An arginine on a target helix stood out at this site, with the end of one binder helix, a loop and the start of the next helix gathered around it. The target was a helix-turn-helix transcriptional regulator from Clostridium estertheticum, possibly just one domain of it, and the binder was an 85-residue minibinder.

Target sequence: MNMKGMRKNVGLSQKEVGIMIGKSQVYISHIEKGKIDNIPIHILNKLSNVFHISIYEVLRILLETKTLDRIKFDESEVLKQIEYINNELMIFGSLGRVCSNIGIARSTIKKRFMEAGYTYNSALKRYCKNKT

Starting binder: SADEERLREIVGKSPEAARLLKSLAKKIDKMPEKGKKEHFEALLEETIRRSGPEVDDLIDELFDIADQHGMDVVERKVKKVAAEQ

Co-folded model of the target and the binder:
């Protein structure tokens, strides 16, 4: 069962979980999507209490979600990967954060997208097609 | 330089970014010269993985400087701005 399923099992909204642990709804949404892996131990402990599971189960669920997200990303065609990265950049405003959320090295993305004719524009925070 | 001013702006807005910049300055000194860029980029990736969004602008700027100008420039500018903090 994933983190979203754990939340639904206790009958709580993302906002309600956020209130219980001192975080925003958006923060909870990002945890459930495996987009944050910098979760402090005290927050992990609060999540374990909210969901009535051990802190080790919280960690296991988070690690499994992140692995599945990377596999799904890598299985997509490169043009779809670029579209996904650009959409996530609109939300997070950080290429480093977006790459961390997926579990892929920024250097790997740079090489992969350059081979597809795309270069990162840091001022626009977007991968743009090369002009040729 | 424009890179230095952007670093100053980022650390001026975020105490966590300022603390991280000082820590990175010390860690760069300990990195082996061979493969320094790869070691630094791995450190940036580990750092953002462990941290909340307050470090994102700093990490992204450091990646950009390394990509555009190389590690000699990163080291010089990181140390200069860190010393001002």
């Amino acid at each position: 069962m994933n983190m979203k399923g754990m939340r639904k099992n206790v009958g709580l909204s993302q906002k309600e979980v956020g209130i219980m642990i001192g975080k925003s709804q958006v923060y909870i949404s990002h945890i459930e999507k495996g987009k944050i892996d910098n979760i402090p131990i005290h927050i992990l402990n609060k999540l374990s209490n909210v969901f009535h599971i051990s802190i080790y189960e919280v960690l296991r669920i988070l690690l499994e979600t992140k692995t599945l997200d990377r596999i799904k990303f890598d299985e997509s065609e490169v043009l779809k990967q670029i579209e996904y990265i650009n959409n996530e950049l609109m939300i997070f405003g950080s290429l480093g954060r977006v790459c961390s959320n997926i579990g892929i090295a920024r250097s790997t993305i740079k090489k992969r997208f350059m081979e597809a004719g795309y270069t990162y524009n840091s001022a626009l925070k977007r991968y743009c097609k090369n002009k040729t | 330089s424009a890179d230095e001013e952007r670093l100053r702006e980022i650390v001026g807005k975020s105490p966590e970014a300022a603390r991280l910049l000082k820590s990175l300055a010390k860690k760069i000194d300990k990195m082996p010269e061979k493969g320094k860029k790869e070691h630094f980029e791995a450190l940036l990736e580990e750092t953002i993985r462990r941290s909340g969004p307050e470090v994102d602008d700093l990490i992204d700027e450091l990646f950009d400087i390394a990509d555009q100008h190389g590690m000699d420039v990163v080291e010089r500018k990181v140390k200069k701005v860190a010393a001002e903090q």

Every structure and binding outcome described here came from computation, and none was measured.

That arginine, Arg97, hydrogen-bonded to the backbone of binder Ile48, Ser51 and Gly52 and formed a salt bridge with Asp56. Further along the binder's fourth helix, Asp60 met target Ser94, Leu95, Gly96 and Arg106. Binder Phe63 and Asp64 also engaged Arg106, and Asp67 paired with target Lys110. Each variant was made from the incumbent, the best design up to that point, and compared with it.

Following E45Q+R49A+D60N, the binder was predicted to bind far less tightly, and no reliable pose emerged. On the binder's third helix, Glu45 had hydrogen-bonded to the backbone of target Arg106, and Arg49 had paired with target Asp37. Asp60 had held a salt bridge to Arg106. Each mutation removed an interface charge, so their effects could not be separated.

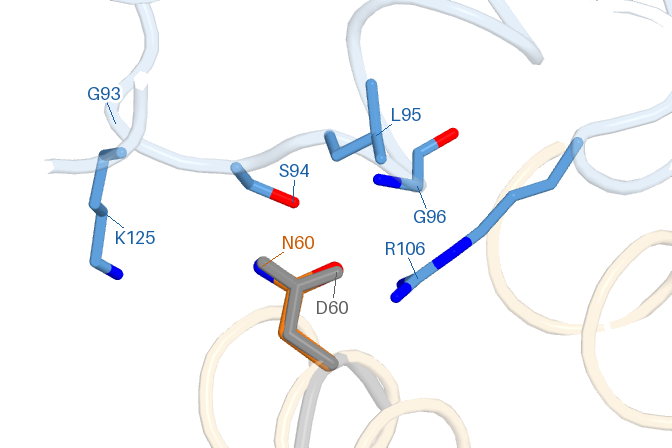
D60N overlaid on the incumbent's pose, with the old side chain gray, the new one orange and target residues, including Ser94, Leu95, Gly96 and Arg106, blue. Here and below, any dashes link polar atoms that lie close in one sampled model; a bond that most other predictions lack is treated as absent in the text.

The E9Q variant showed essentially unchanged predicted binding and was not kept. Position 9, on the binder's first helix, had no lasting target contact as either residue, so its charge probably mattered little.

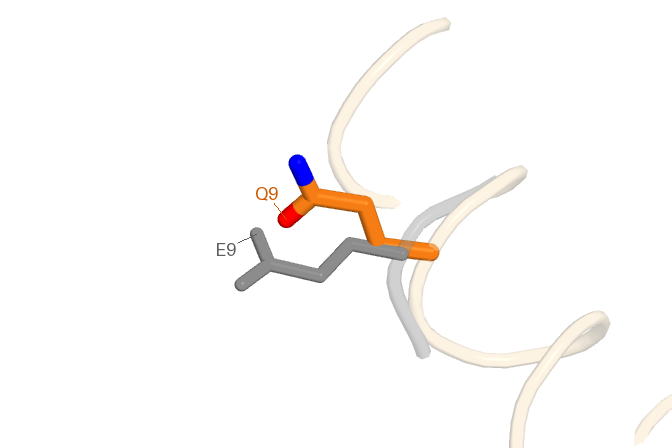
E9Q, with no target residue close enough to draw.

Once R50S+S51T+D56E was introduced, the modelled binder became much weaker. Binder Arg50 had only grazed target Asn38. Thr51 kept the backbone hydrogen bond to target Arg97, and Glu56 kept both the salt bridge to it and the packing against Ser94. The contacts therefore did not explain the loss, although a branched threonine or a longer acid might have strained the fit.

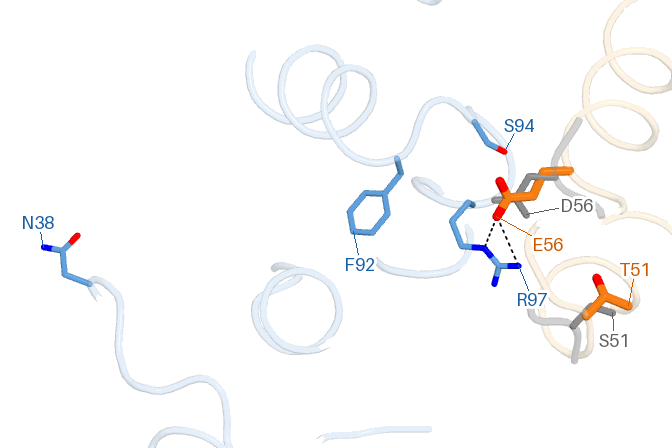
D56E and S51T beside target Asn38, Phe92, Ser94 and Arg97.

Compared with the incumbent, the binder carrying R49K+R50H+D60F showed a large loss of predicted affinity and could not be placed with confidence. Lysine preserved the charge that had faced target Asp37, and position 50 had been marginal. Phenylalanine, however, put a bulky ring where Asp60 had accepted hydrogen bonds. That made it the likeliest cause, though it was not tested alone.

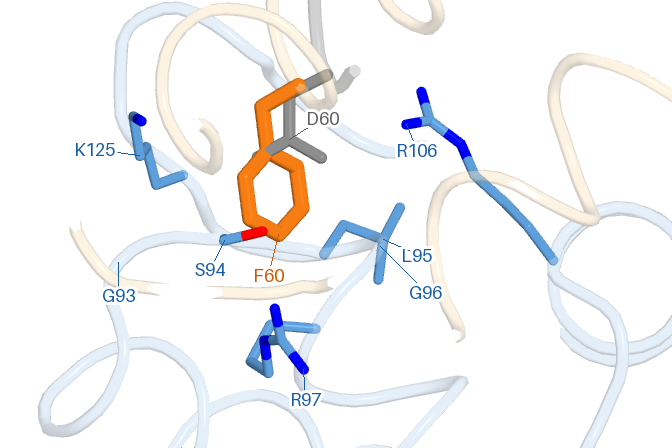
D60F overlaid on the incumbent's pose near target Ser94, Leu95, Gly96 and Arg106.

Taken on its own, E45D appeared to favor binding in the model, and this variant became the incumbent. Like the glutamate, binder Asp45 lay against target Ala105 and hydrogen-bonded to the backbone of Arg106. A shorter acid may have done so with less flexibility to give up, but the contacts offered no clear reason. The gain came even though binder Asp60 lost its salt bridge to Arg106.

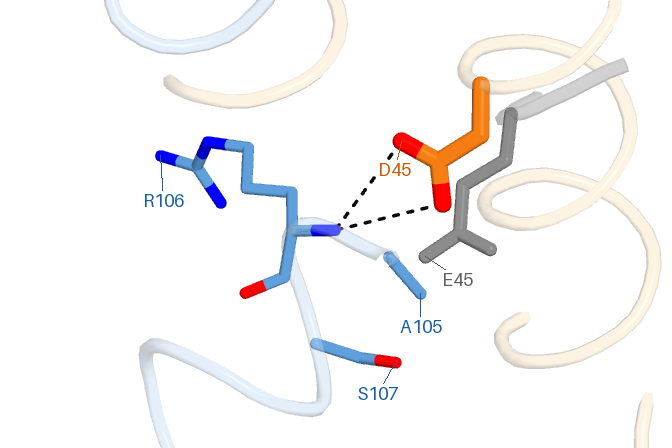
E45D beside target Ala105, Arg106 and Ser107.

D60E left the binder far weaker by prediction. Glu60 still hydrogen-bonded to target Ser94 and the Gly96 backbone, and it added packing against Leu95. With charge and hydrogen bonds preserved, the extra methylene was the suspect. The site, where a target loop enters a helix, seemed to suit only a short reach.

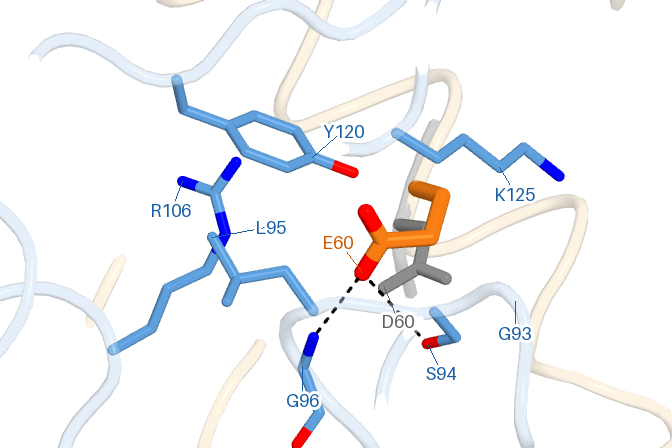
D60E among target Gly93, Ser94, Leu95, Gly96 and Arg106.

Following K77V, the binder was expected to bind about as tightly as the incumbent, which stayed. Neither lysine nor valine at this position on the binder's fifth helix engaged the target.

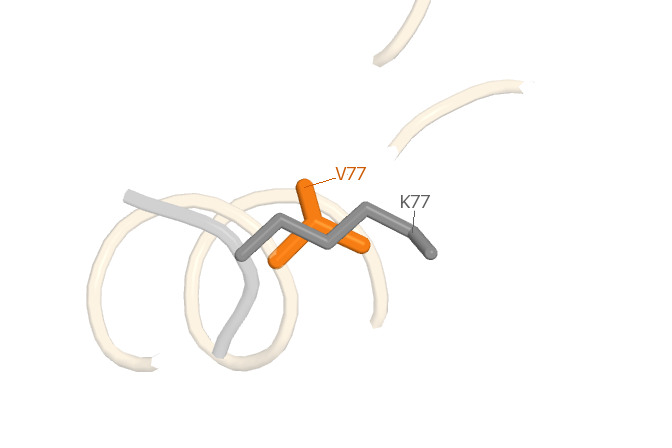
K77V, with no target residue within drawing range.

The E41Y+D60S+F63P variant showed far poorer predicted binding and had no dependable pose. Binder Glu41 had only brushed target Ser107, but the other mutations fell within the interface. Serine lacked the charge and reach of Asp60, while proline removed the ring that had rested on target Arg106 and could have distorted the fourth helix. No single mutation could be blamed.

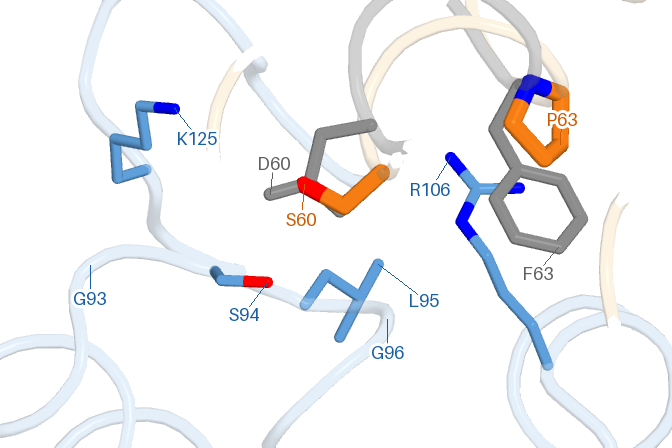
D60S and F63P overlaid on the incumbent's pose near target Ser94, Leu95, Gly96 and Arg106.

With D45T+S51D+D60L introduced, the binder was again computed to be much weaker, with its placement uncertain. Threonine replaced the acid beside the backbone of target Arg106, and leucine could not make the side-chain hydrogen bonds of Asp60. Binder Ser51 had bonded to target Arg97 through its backbone, so an acid there had no established side-chain role to fill. The individual contributions remained unresolved.

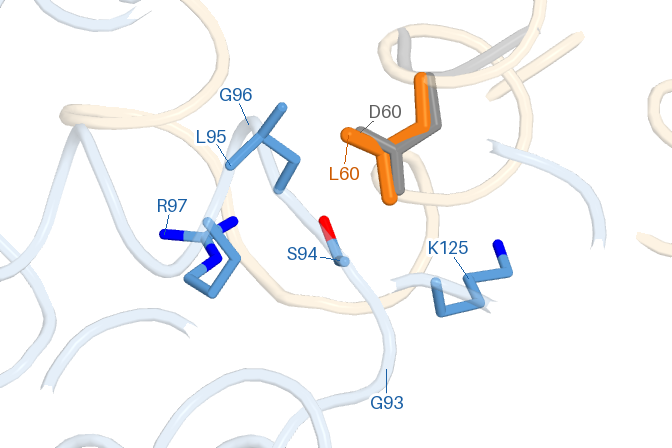
D60L overlaid on the incumbent's pose near target Ser94, Leu95, Gly96 and Arg97.

Relative to the incumbent, the binder carrying D60I showed a steep drop in predicted affinity and no trustworthy pose. This single mutation replaced the carboxylate that had bonded to target Ser94 and Gly96 with a branched hydrocarbon. Backbone amides at the start of a helix need hydrogen-bond acceptors, and isoleucine probably left that need unmet.

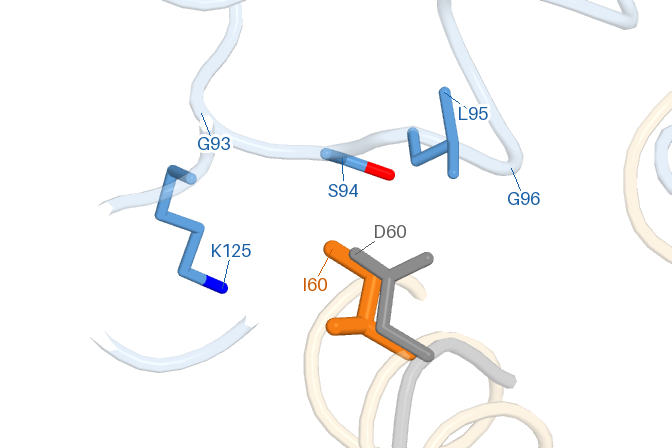
D60I overlaid on the incumbent's pose near target Gly93, Ser94, Leu95 and Gly96.

By itself, G35N appeared neutral for predicted binding and was not carried forward. This binder loop position had no sustained target contact before or after. Elsewhere, target Arg106 exchanged a salt bridge with binder Asp67 for one with Asp60, suggesting that it could switch acidic partners at little cost.

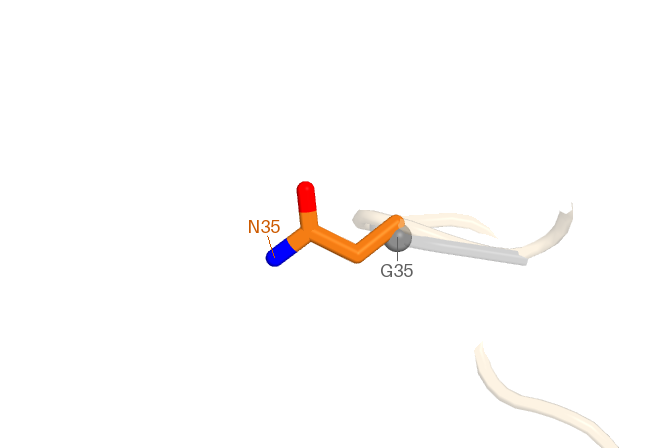
G35N with the earlier binder laid onto the new pose and no target residue near enough to draw.

E16A+A42K+F63W left the binder stronger by prediction, and all three mutations passed into the new incumbent. Positions 16 and 42, on the binder's second and third helices, made no consistent target contact in either form. Phe63 had rested on target Arg106, whereas the larger Trp63 also reached Ser107. Binder Asp60 regained its hydrogen bond to the Leu95 backbone and took over the Arg106 salt bridge from Asp67. A broad indole suits an arginine neighbor, making tryptophan a plausible source of the gain, but no variant isolated it.

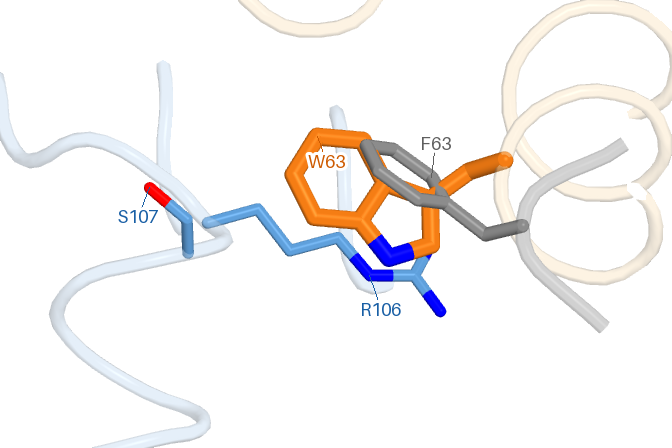
F63W beside target Arg106 and Ser107.

Following H69S, the binder was predicted to bind far less tightly. Neither residue at this position on the binder's fourth helix made a steady target contact, so the interface gave no explanation. His69 may have supported the binder's own fold.

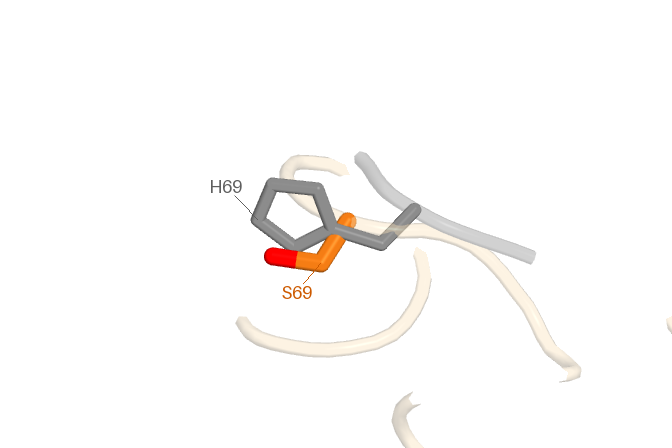
H69S, with no target residue close enough to appear.

The D60M variant showed much poorer computed binding and yielded no convincing pose. Methionine was flexible and unbranched, but it could replace neither the hydrogen bonds to target Ser94, Leu95 and Gly96 nor the salt bridge to Arg106. Flexibility apparently did not compensate for losing the short carboxylate.

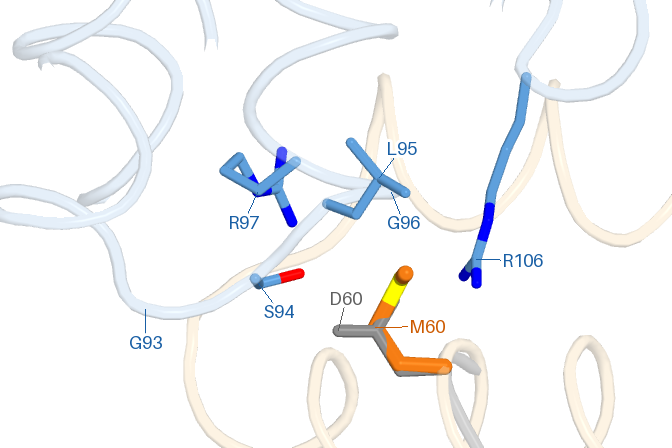
D60M overlaid on the incumbent's pose near target Ser94, Leu95, Gly96 and Arg106.

Once E41D+G52P+V78I was introduced, the modelled binder was neither appreciably tighter nor weaker, and the incumbent stayed. Binder Asp41 still skimmed target Ser107, and position 78 stayed out of contact. Pro52 kept the loop's backbone hydrogen bond to target Arg97, consistent with a bond through the carbonyl, which proline retains. Binder Asp60 lost its Leu95 bond and ceded Arg106 to Asp67, while Trp63 slipped off Ser107, all without evident net cost.

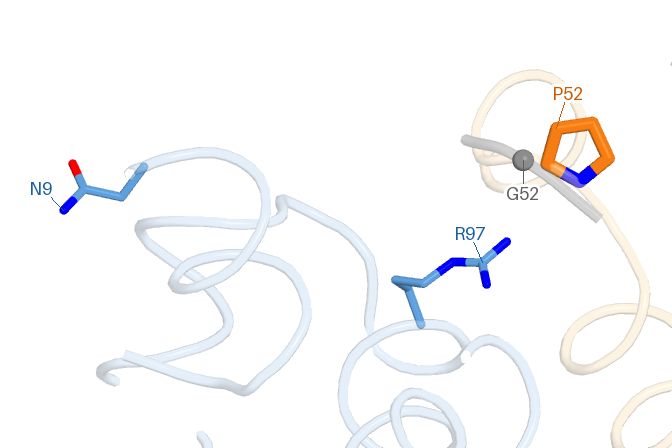
G52P near target Asn9 and Arg97.

Against the incumbent, the binder carrying D60L showed a large loss of expected affinity, and its pose was unreliable. Leucine branches like aspartate but has no charge or side-chain acceptor to offer target Ser94, Leu95 and Gly96. Together with the glutamate result, this suggested that the position needed both the right length and the right chemistry.

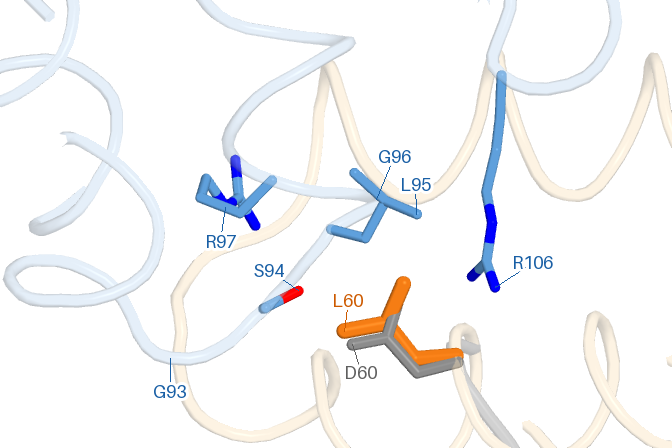
D60L overlaid on the incumbent's pose near target Ser94, Gly96, Arg97 and Arg106.

Taken alone, D57P appeared to make little difference to predicted binding and was not retained. Position 57 had no persistent target contact as either residue, although binder Asp60 lost its bond to the Leu95 backbone. Proline was probably tolerated because it sat near the start of the fourth helix, where its missing amide hydrogen costs little.

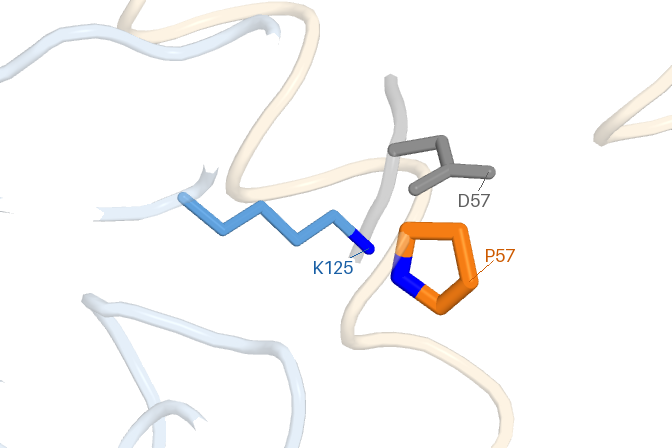
D57P near target Lys125.

The best design overall carried E16A+A42K+E45D+F63W. It was predicted to bind far better than the starting binder, with a confidently modelled interface.

Final binder: SADEERLREIVGKSPAAARLLKSLAKKIDKMPEKGKKEHFEKLLDETIRRSGPEVDDLIDELWDIADQHGMDVVERKVKKVAAEQ

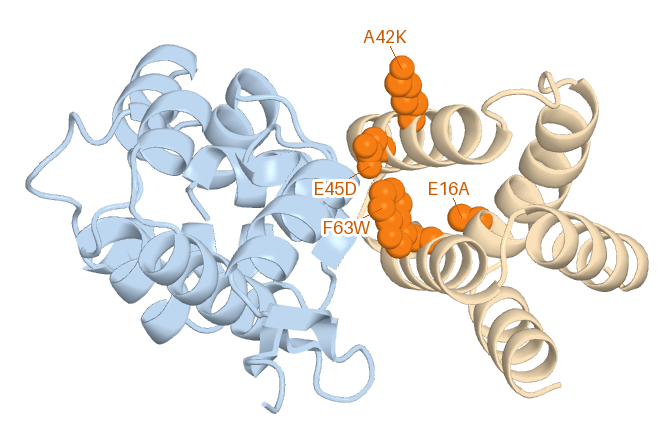
The final complex, with the target pale blue, the binder pale orange and the side chains that differ from the start shown as orange spheres.

The predictions favored, above all, aspartate at binder position 60, hydrogen-bonded to target Ser94 and the backbone where the adjoining helix begins. Glutamate, isoleucine, methionine and leucine each caused a large predicted loss alone, while its bonds to Leu95 and Arg106 could come and go. Around target Arg97, the favored arrangement kept Ile48 for packing, the backbone at positions 48, 51 and 52 for hydrogen bonds, and Asp56 for charge pairing. Target Arg106 and Lys110 were met by binder Asp64 and Asp67, neither of which was varied, and by a large aromatic at position 63, with tryptophan in the best combination. Aspartate was preferred to glutamate at position 45, although it was not among the final model's steady contacts.

The predictions argued against longer or nonpolar side chains at position 60, against stripping several interface charges at once, and against R50S+S51T+D56E, conservative as part of it looked. They also favored leaving His69 in place, even though it lay outside the interface.